Minibinder variants against a DUF211 domain-containing protein

This site on the DUF211 domain-containing protein poses a mixed chemical problem. A binder must satisfy the backbone hydrogen bonds of an exposed strand edge, cover the nonpolar side chains beside it, and accommodate a charged rim. All structures and binding effects here come from computation, and none has been tested experimentally.

Target sequence: MADVRRIVLDVLIPHDPSLLEFTDRIAEVDGVGGATATVVELDEDVQNLTVAVEGQRLEYEAIEATIEDLGGTIHSVDQVACGERVVERRPTPQDG

Starting binder: SISMLVTFYAASEEDYDDIIEIVRRILRSGSKEQREEFERKLRELLEEAKKNGGRMSEPISVN

The 63-residue binder pairs its first strand with target residues D78 to C82 and lays its first helix alongside. Each mutant is made from and compared with the incumbent, the best design so far. Residues belong to the binder unless marked as the target's.

L5P replaces a strand leucine that rests against target Q79 and makes backbone hydrogen bonds with target D78 and V80. Against the incumbent, this mutant is predicted to bind more weakly. Its placement is uncertain, but proline lacks an amide hydrogen and probably interrupts the strand pairing.

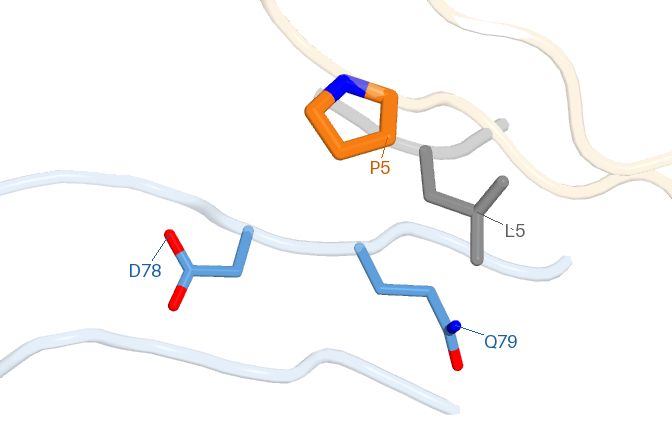
L5P beside target D78 and Q79, with the old side chain gray, the new one orange and target residues blue. Only one of the repeated predictions is pictured each time, with dashes for its possible hydrogen bonds; the text counts only contacts that most of the models share.

M4L changes the neighboring methionine, which lies against target V77, Q79 and V80. The substitution yields a looser predicted binder, with no reliable bound arrangement. Leucine is also nonpolar, so methionine's flexible, unbranched shape may be what matters.

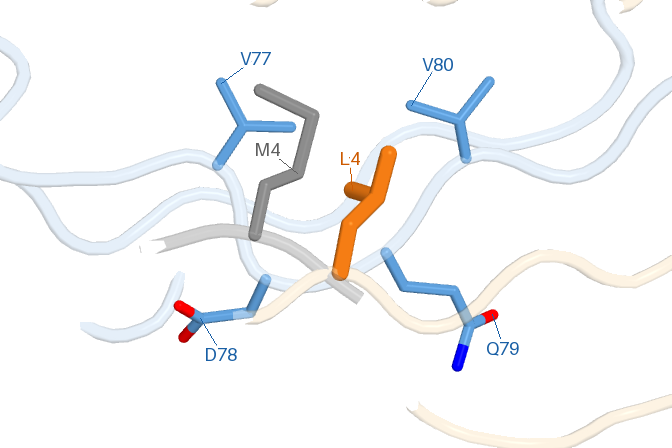
M4L beside target V77, D78, Q79 and V80.

Y9W enlarges a strand tyrosine that contacts target R5, A81, C82 and G83 and pairs with the backbone of target C82. It makes the modeled interaction neither appreciably stronger nor weaker, and Y9 stays. Tryptophan touches target G83 and adds backbone pairing with target E84, perhaps offsetting the packing it gives up and a lost contact between D18 and target M1.

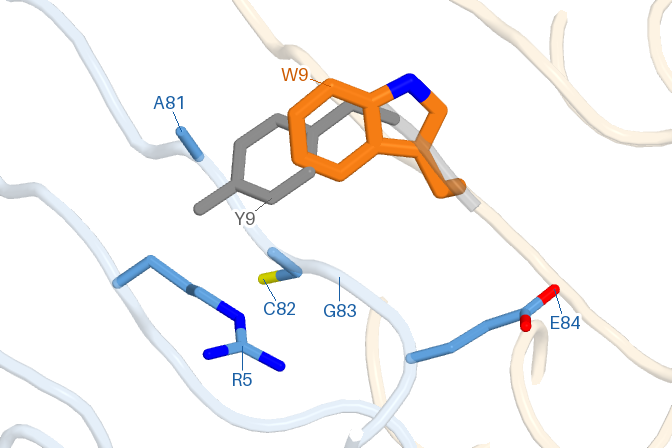
Y9W beside target R5, A81, C82, G83 and E84.

M4Y and Y9I together alter the methionine over target V77, Q79 and V80 and the tyrosine near target C82. The pair greatly weakens predicted binding. The mutant cannot be placed with confidence, and the two effects cannot be separated.

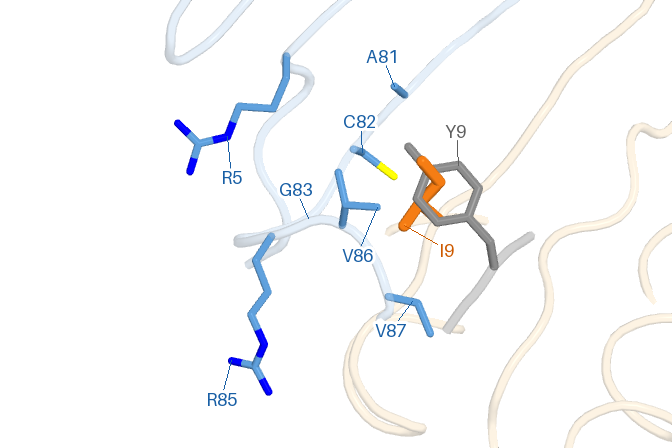
Y9I near target R5, A81, C82 and G83.

T7E puts an acid in place of a strand threonine that touches target A81 and pairs with the backbone of target V80 and C82. This mutant is predicted to bind better and becomes the incumbent. Glutamate keeps those contacts and adds a salt bridge to target R6, a plausible source of the gain. In the helix, D18 gains packing against target A2, and I22 against target C82.

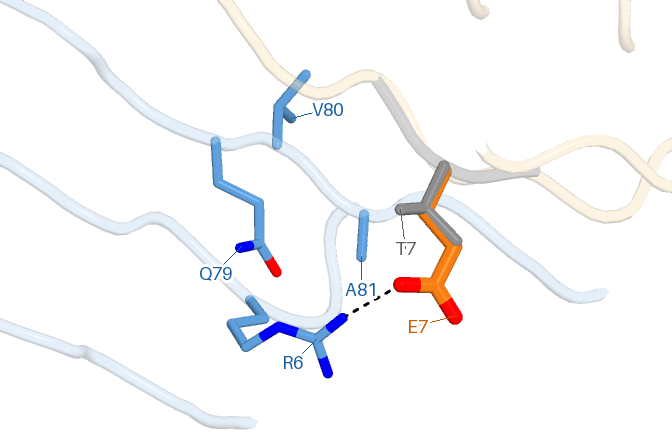
T7E beside target R6, Q79, V80 and A81.

L5I and I26K change the leucine paired with target D78 and V80 and a helix isoleucine that covers target Y60, V77 and V80. Under these substitutions, the interface is expected to become much weaker. No dependable pose emerges. Burying lysine's charge could be costly, though L5I may contribute.

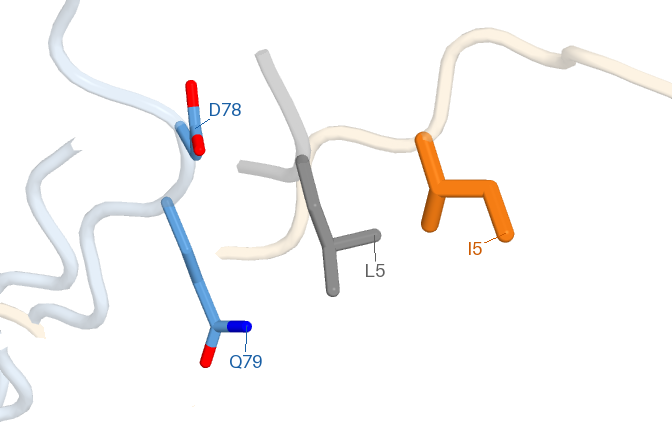
L5I laid onto the earlier design's pose, beside target D78 and Q79.

M4K introduces a charge where methionine lies along target V77 to V80. Compared with the incumbent, the mutant has far weaker predicted binding. Its contacts are unresolved, but lysine is also long and unbranched, suggesting that this position needs nonpolar character as well as shape.

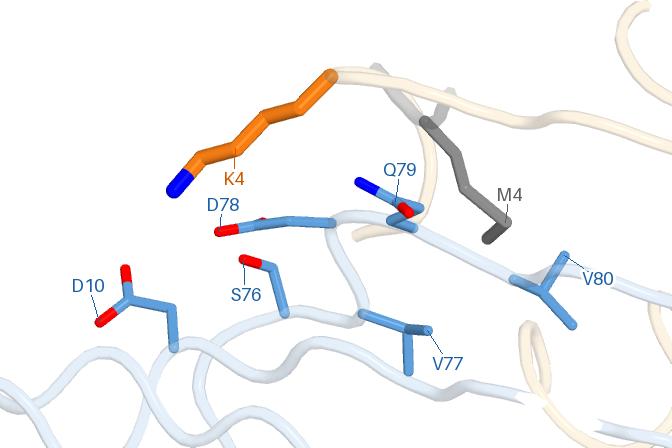
M4K laid onto the earlier design's pose, near target D10 and S76 to V80.

M4I and A11E change that same methionine and a loop alanine with no consistent target contact. Together they yield a much looser predicted binder whose position is uncertain. A poor fit for branched isoleucine would agree with M4L, but A11E cannot be excluded.

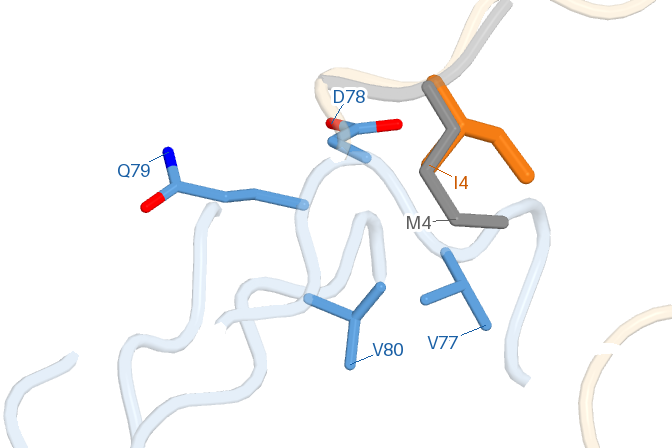
M4I laid onto the earlier design's pose, beside target V77 to V80.

S29N replaces a loop serine that makes no lasting contact with the target. It makes the computed interaction stronger and is carried forward with T7E. Asparagine only grazes target E64, which hardly explains the gain. The effect may be indirect, since Y9 gains backbone pairing with target E84, and A11 and D15 also settle against that residue.

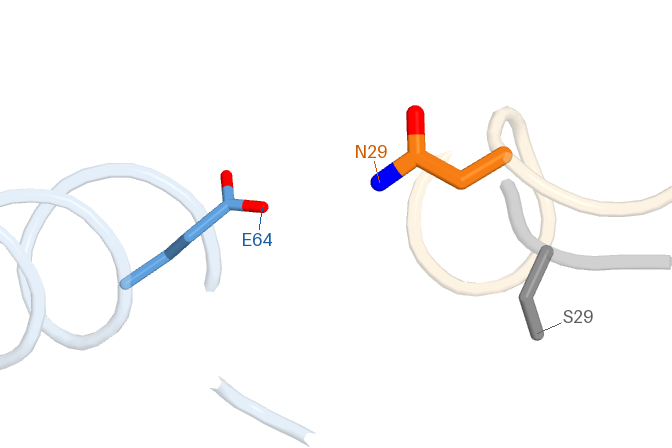
S29N beside target E64.

I22W enlarges a helix isoleucine seated against target V4 and C82. It sharply weakens predicted binding. There is no trustworthy pose to inspect, but the indole is probably too bulky for the space between helix and target.

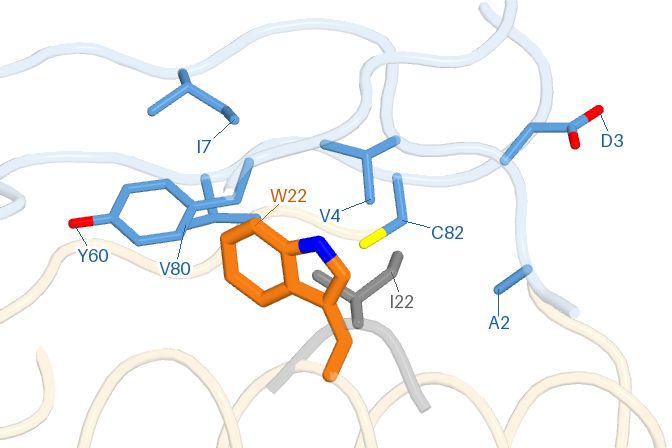
I22W among target V4, I7, Y60, V80 and C82.

V6T swaps a methyl for a hydroxyl on a strand residue touching target V80. The mutant is predicted to bind far worse and has no clear placement. Because the two side chains are similar in shape, the likely cost is burying a polar group without a partner.

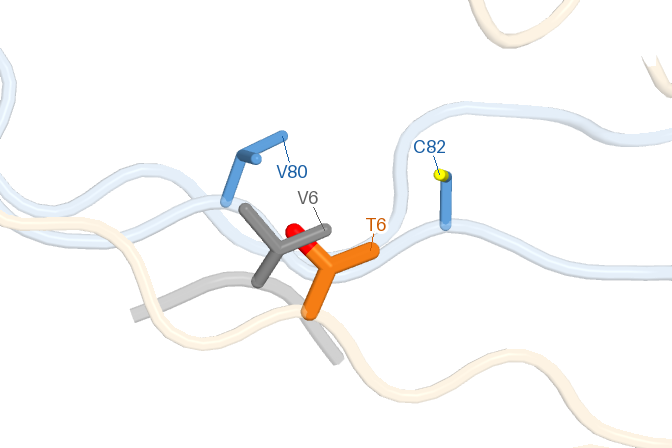
V6T laid onto the earlier design's pose, beside target V80 and C82.

I19L and G30Y change a helix isoleucine touching target C82 and a loop glycine with no regular target contact. With both, the modeled interface becomes stronger, and this mutant is the new incumbent. L19 still meets target C82, while Y30 just brushes target H75 and S76. Y9 gains packing against target G83 and R85 but loses backbone pairing with target E84, and F8 and A11 lose packing against target C82 and E84, respectively. A small repositioning may be responsible, but neither substitution can be credited alone.

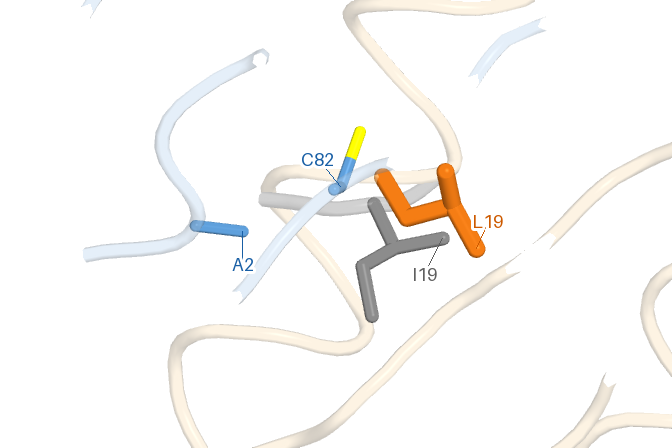
I19L beside target A2 and C82.

D15V removes a helix aspartate that nestles against target M1 and A2 and hydrogen-bonds to their backbone. Set against the incumbent, the mutant is expected to bind much more weakly. Valine touches target M1 and E84, and Y9 and A11 gain backbone hydrogen bonds to target E84. These apparently cannot make up for the carboxylate's lost bonds.

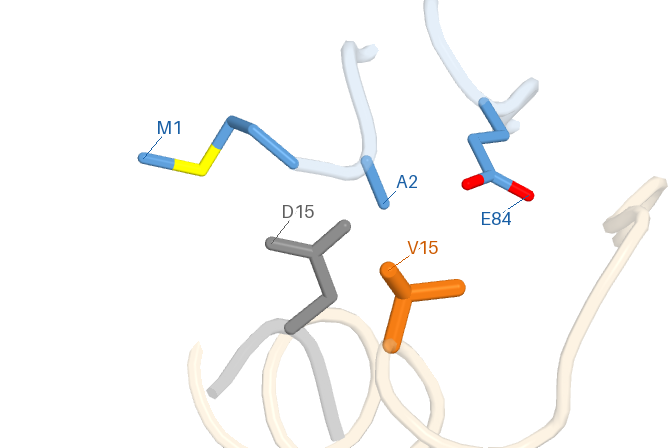
D15V beside target M1, A2 and E84.

D15E lengthens the same aspartate at target M1 and A2 while preserving its charge. This yields a looser binder in the prediction. Glutamate touches both residues without the hydrogen bonds, suggesting that the carboxylate needs aspartate's shorter reach.

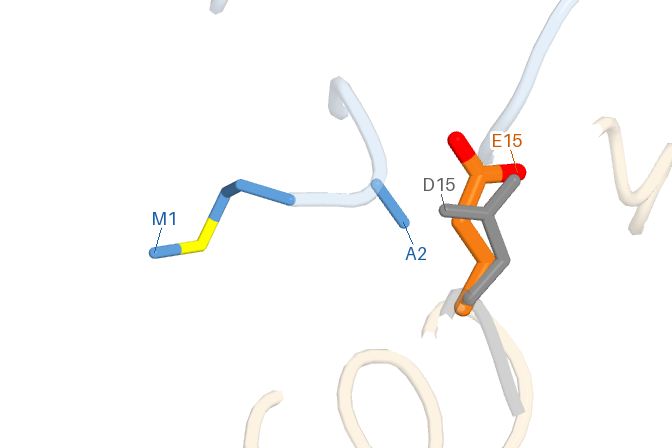
D15E beside target M1 and A2.

I26K and R28E alter the isoleucine over target Y60, V77 and V80 and a loop arginine salt-bridged to target E64. They make the predicted interaction far weaker, leaving the bound geometry uncertain. Lysine on a nonpolar patch and glutamate facing another acid are both plausible causes, and neither is tested alone.

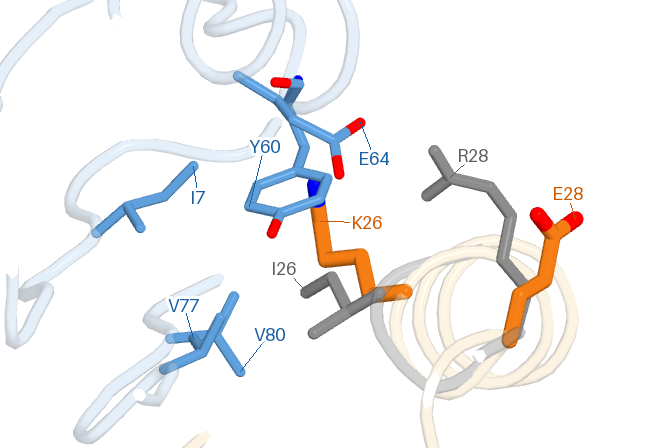
I26K and R28E laid onto the earlier design's pose, near target Y60, E64, V77 and V80.

F8L and I22F change a strand phenylalanine that skims target A2 and C82 and the isoleucine against target V4 and C82. The pair greatly weakens computed binding. L8 meets target C82 and F22 reaches target V4, I7, Y60 and V80, but V6 loses target V80 and D15 loses its hydrogen bond to target M1. The larger ring may displace useful contacts, consistent with I22W, although F8L could share responsibility.

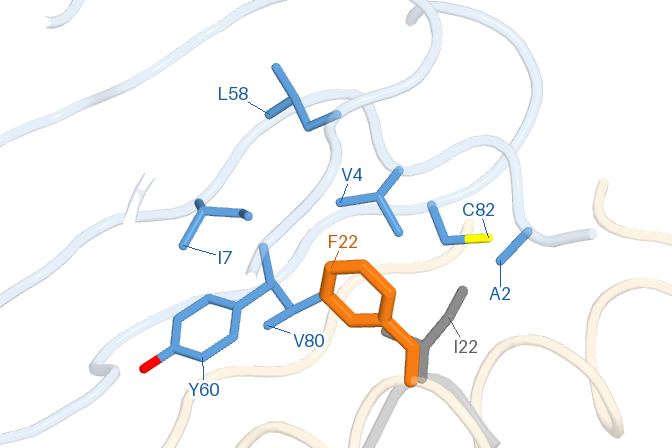
I22F among target V4, I7, Y60, V80 and C82.

The best design overall carries T7E, I19L, S29N and G30Y. It is predicted to bind far better than the start, and its interface is modeled with confidence.

Final binder: SISMLVEFYAASEEDYDDLIEIVRRILRNYSKEQREEFERKLRELLEEAKKNGGRMSEPISVN

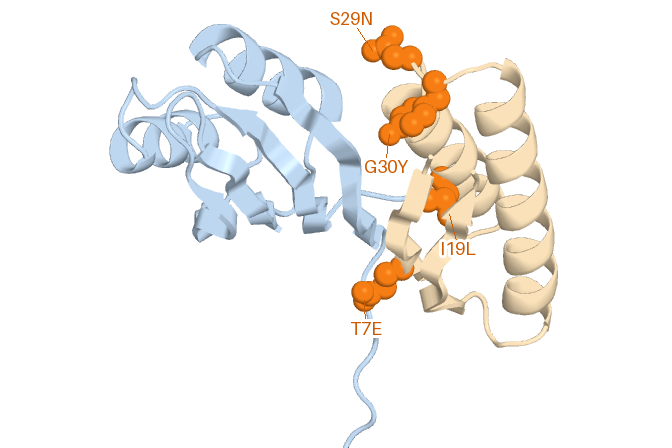
The final complex, with the target pale blue, the binder pale orange and side chains that differ from the start as orange spheres.

The predictions favor a binder whose positions 5, 7 and 9 pair through their backbone with target D78, V80 and C82, without proline at position 5. Position 9 accepts tyrosine or tryptophan. Glutamate is preferred to threonine at position 7, although its salt bridge to target R6 is not among the final model's contacts. Beside the paired strands, the models favor moderately sized nonpolar side chains, with M4, V6, L19, I22 and I26 covering target V4, Y60, V77, V80 and C82.

At the rim, the favored design keeps a short acid, D15, at the backbone of target M1 and A2, with D18 nearby and R28 opposite target E64. N29 and Y30 touch the target only lightly, and Y30 is supported only in combination with L19. The predictions argue against branching or charge at position 4, a hydroxyl at 6, bulky aromatics at 22 and losing the hydrogen bonds at 15. On the less certain evidence of paired substitutions, they also disfavor lysine at 26 and an acid at 28.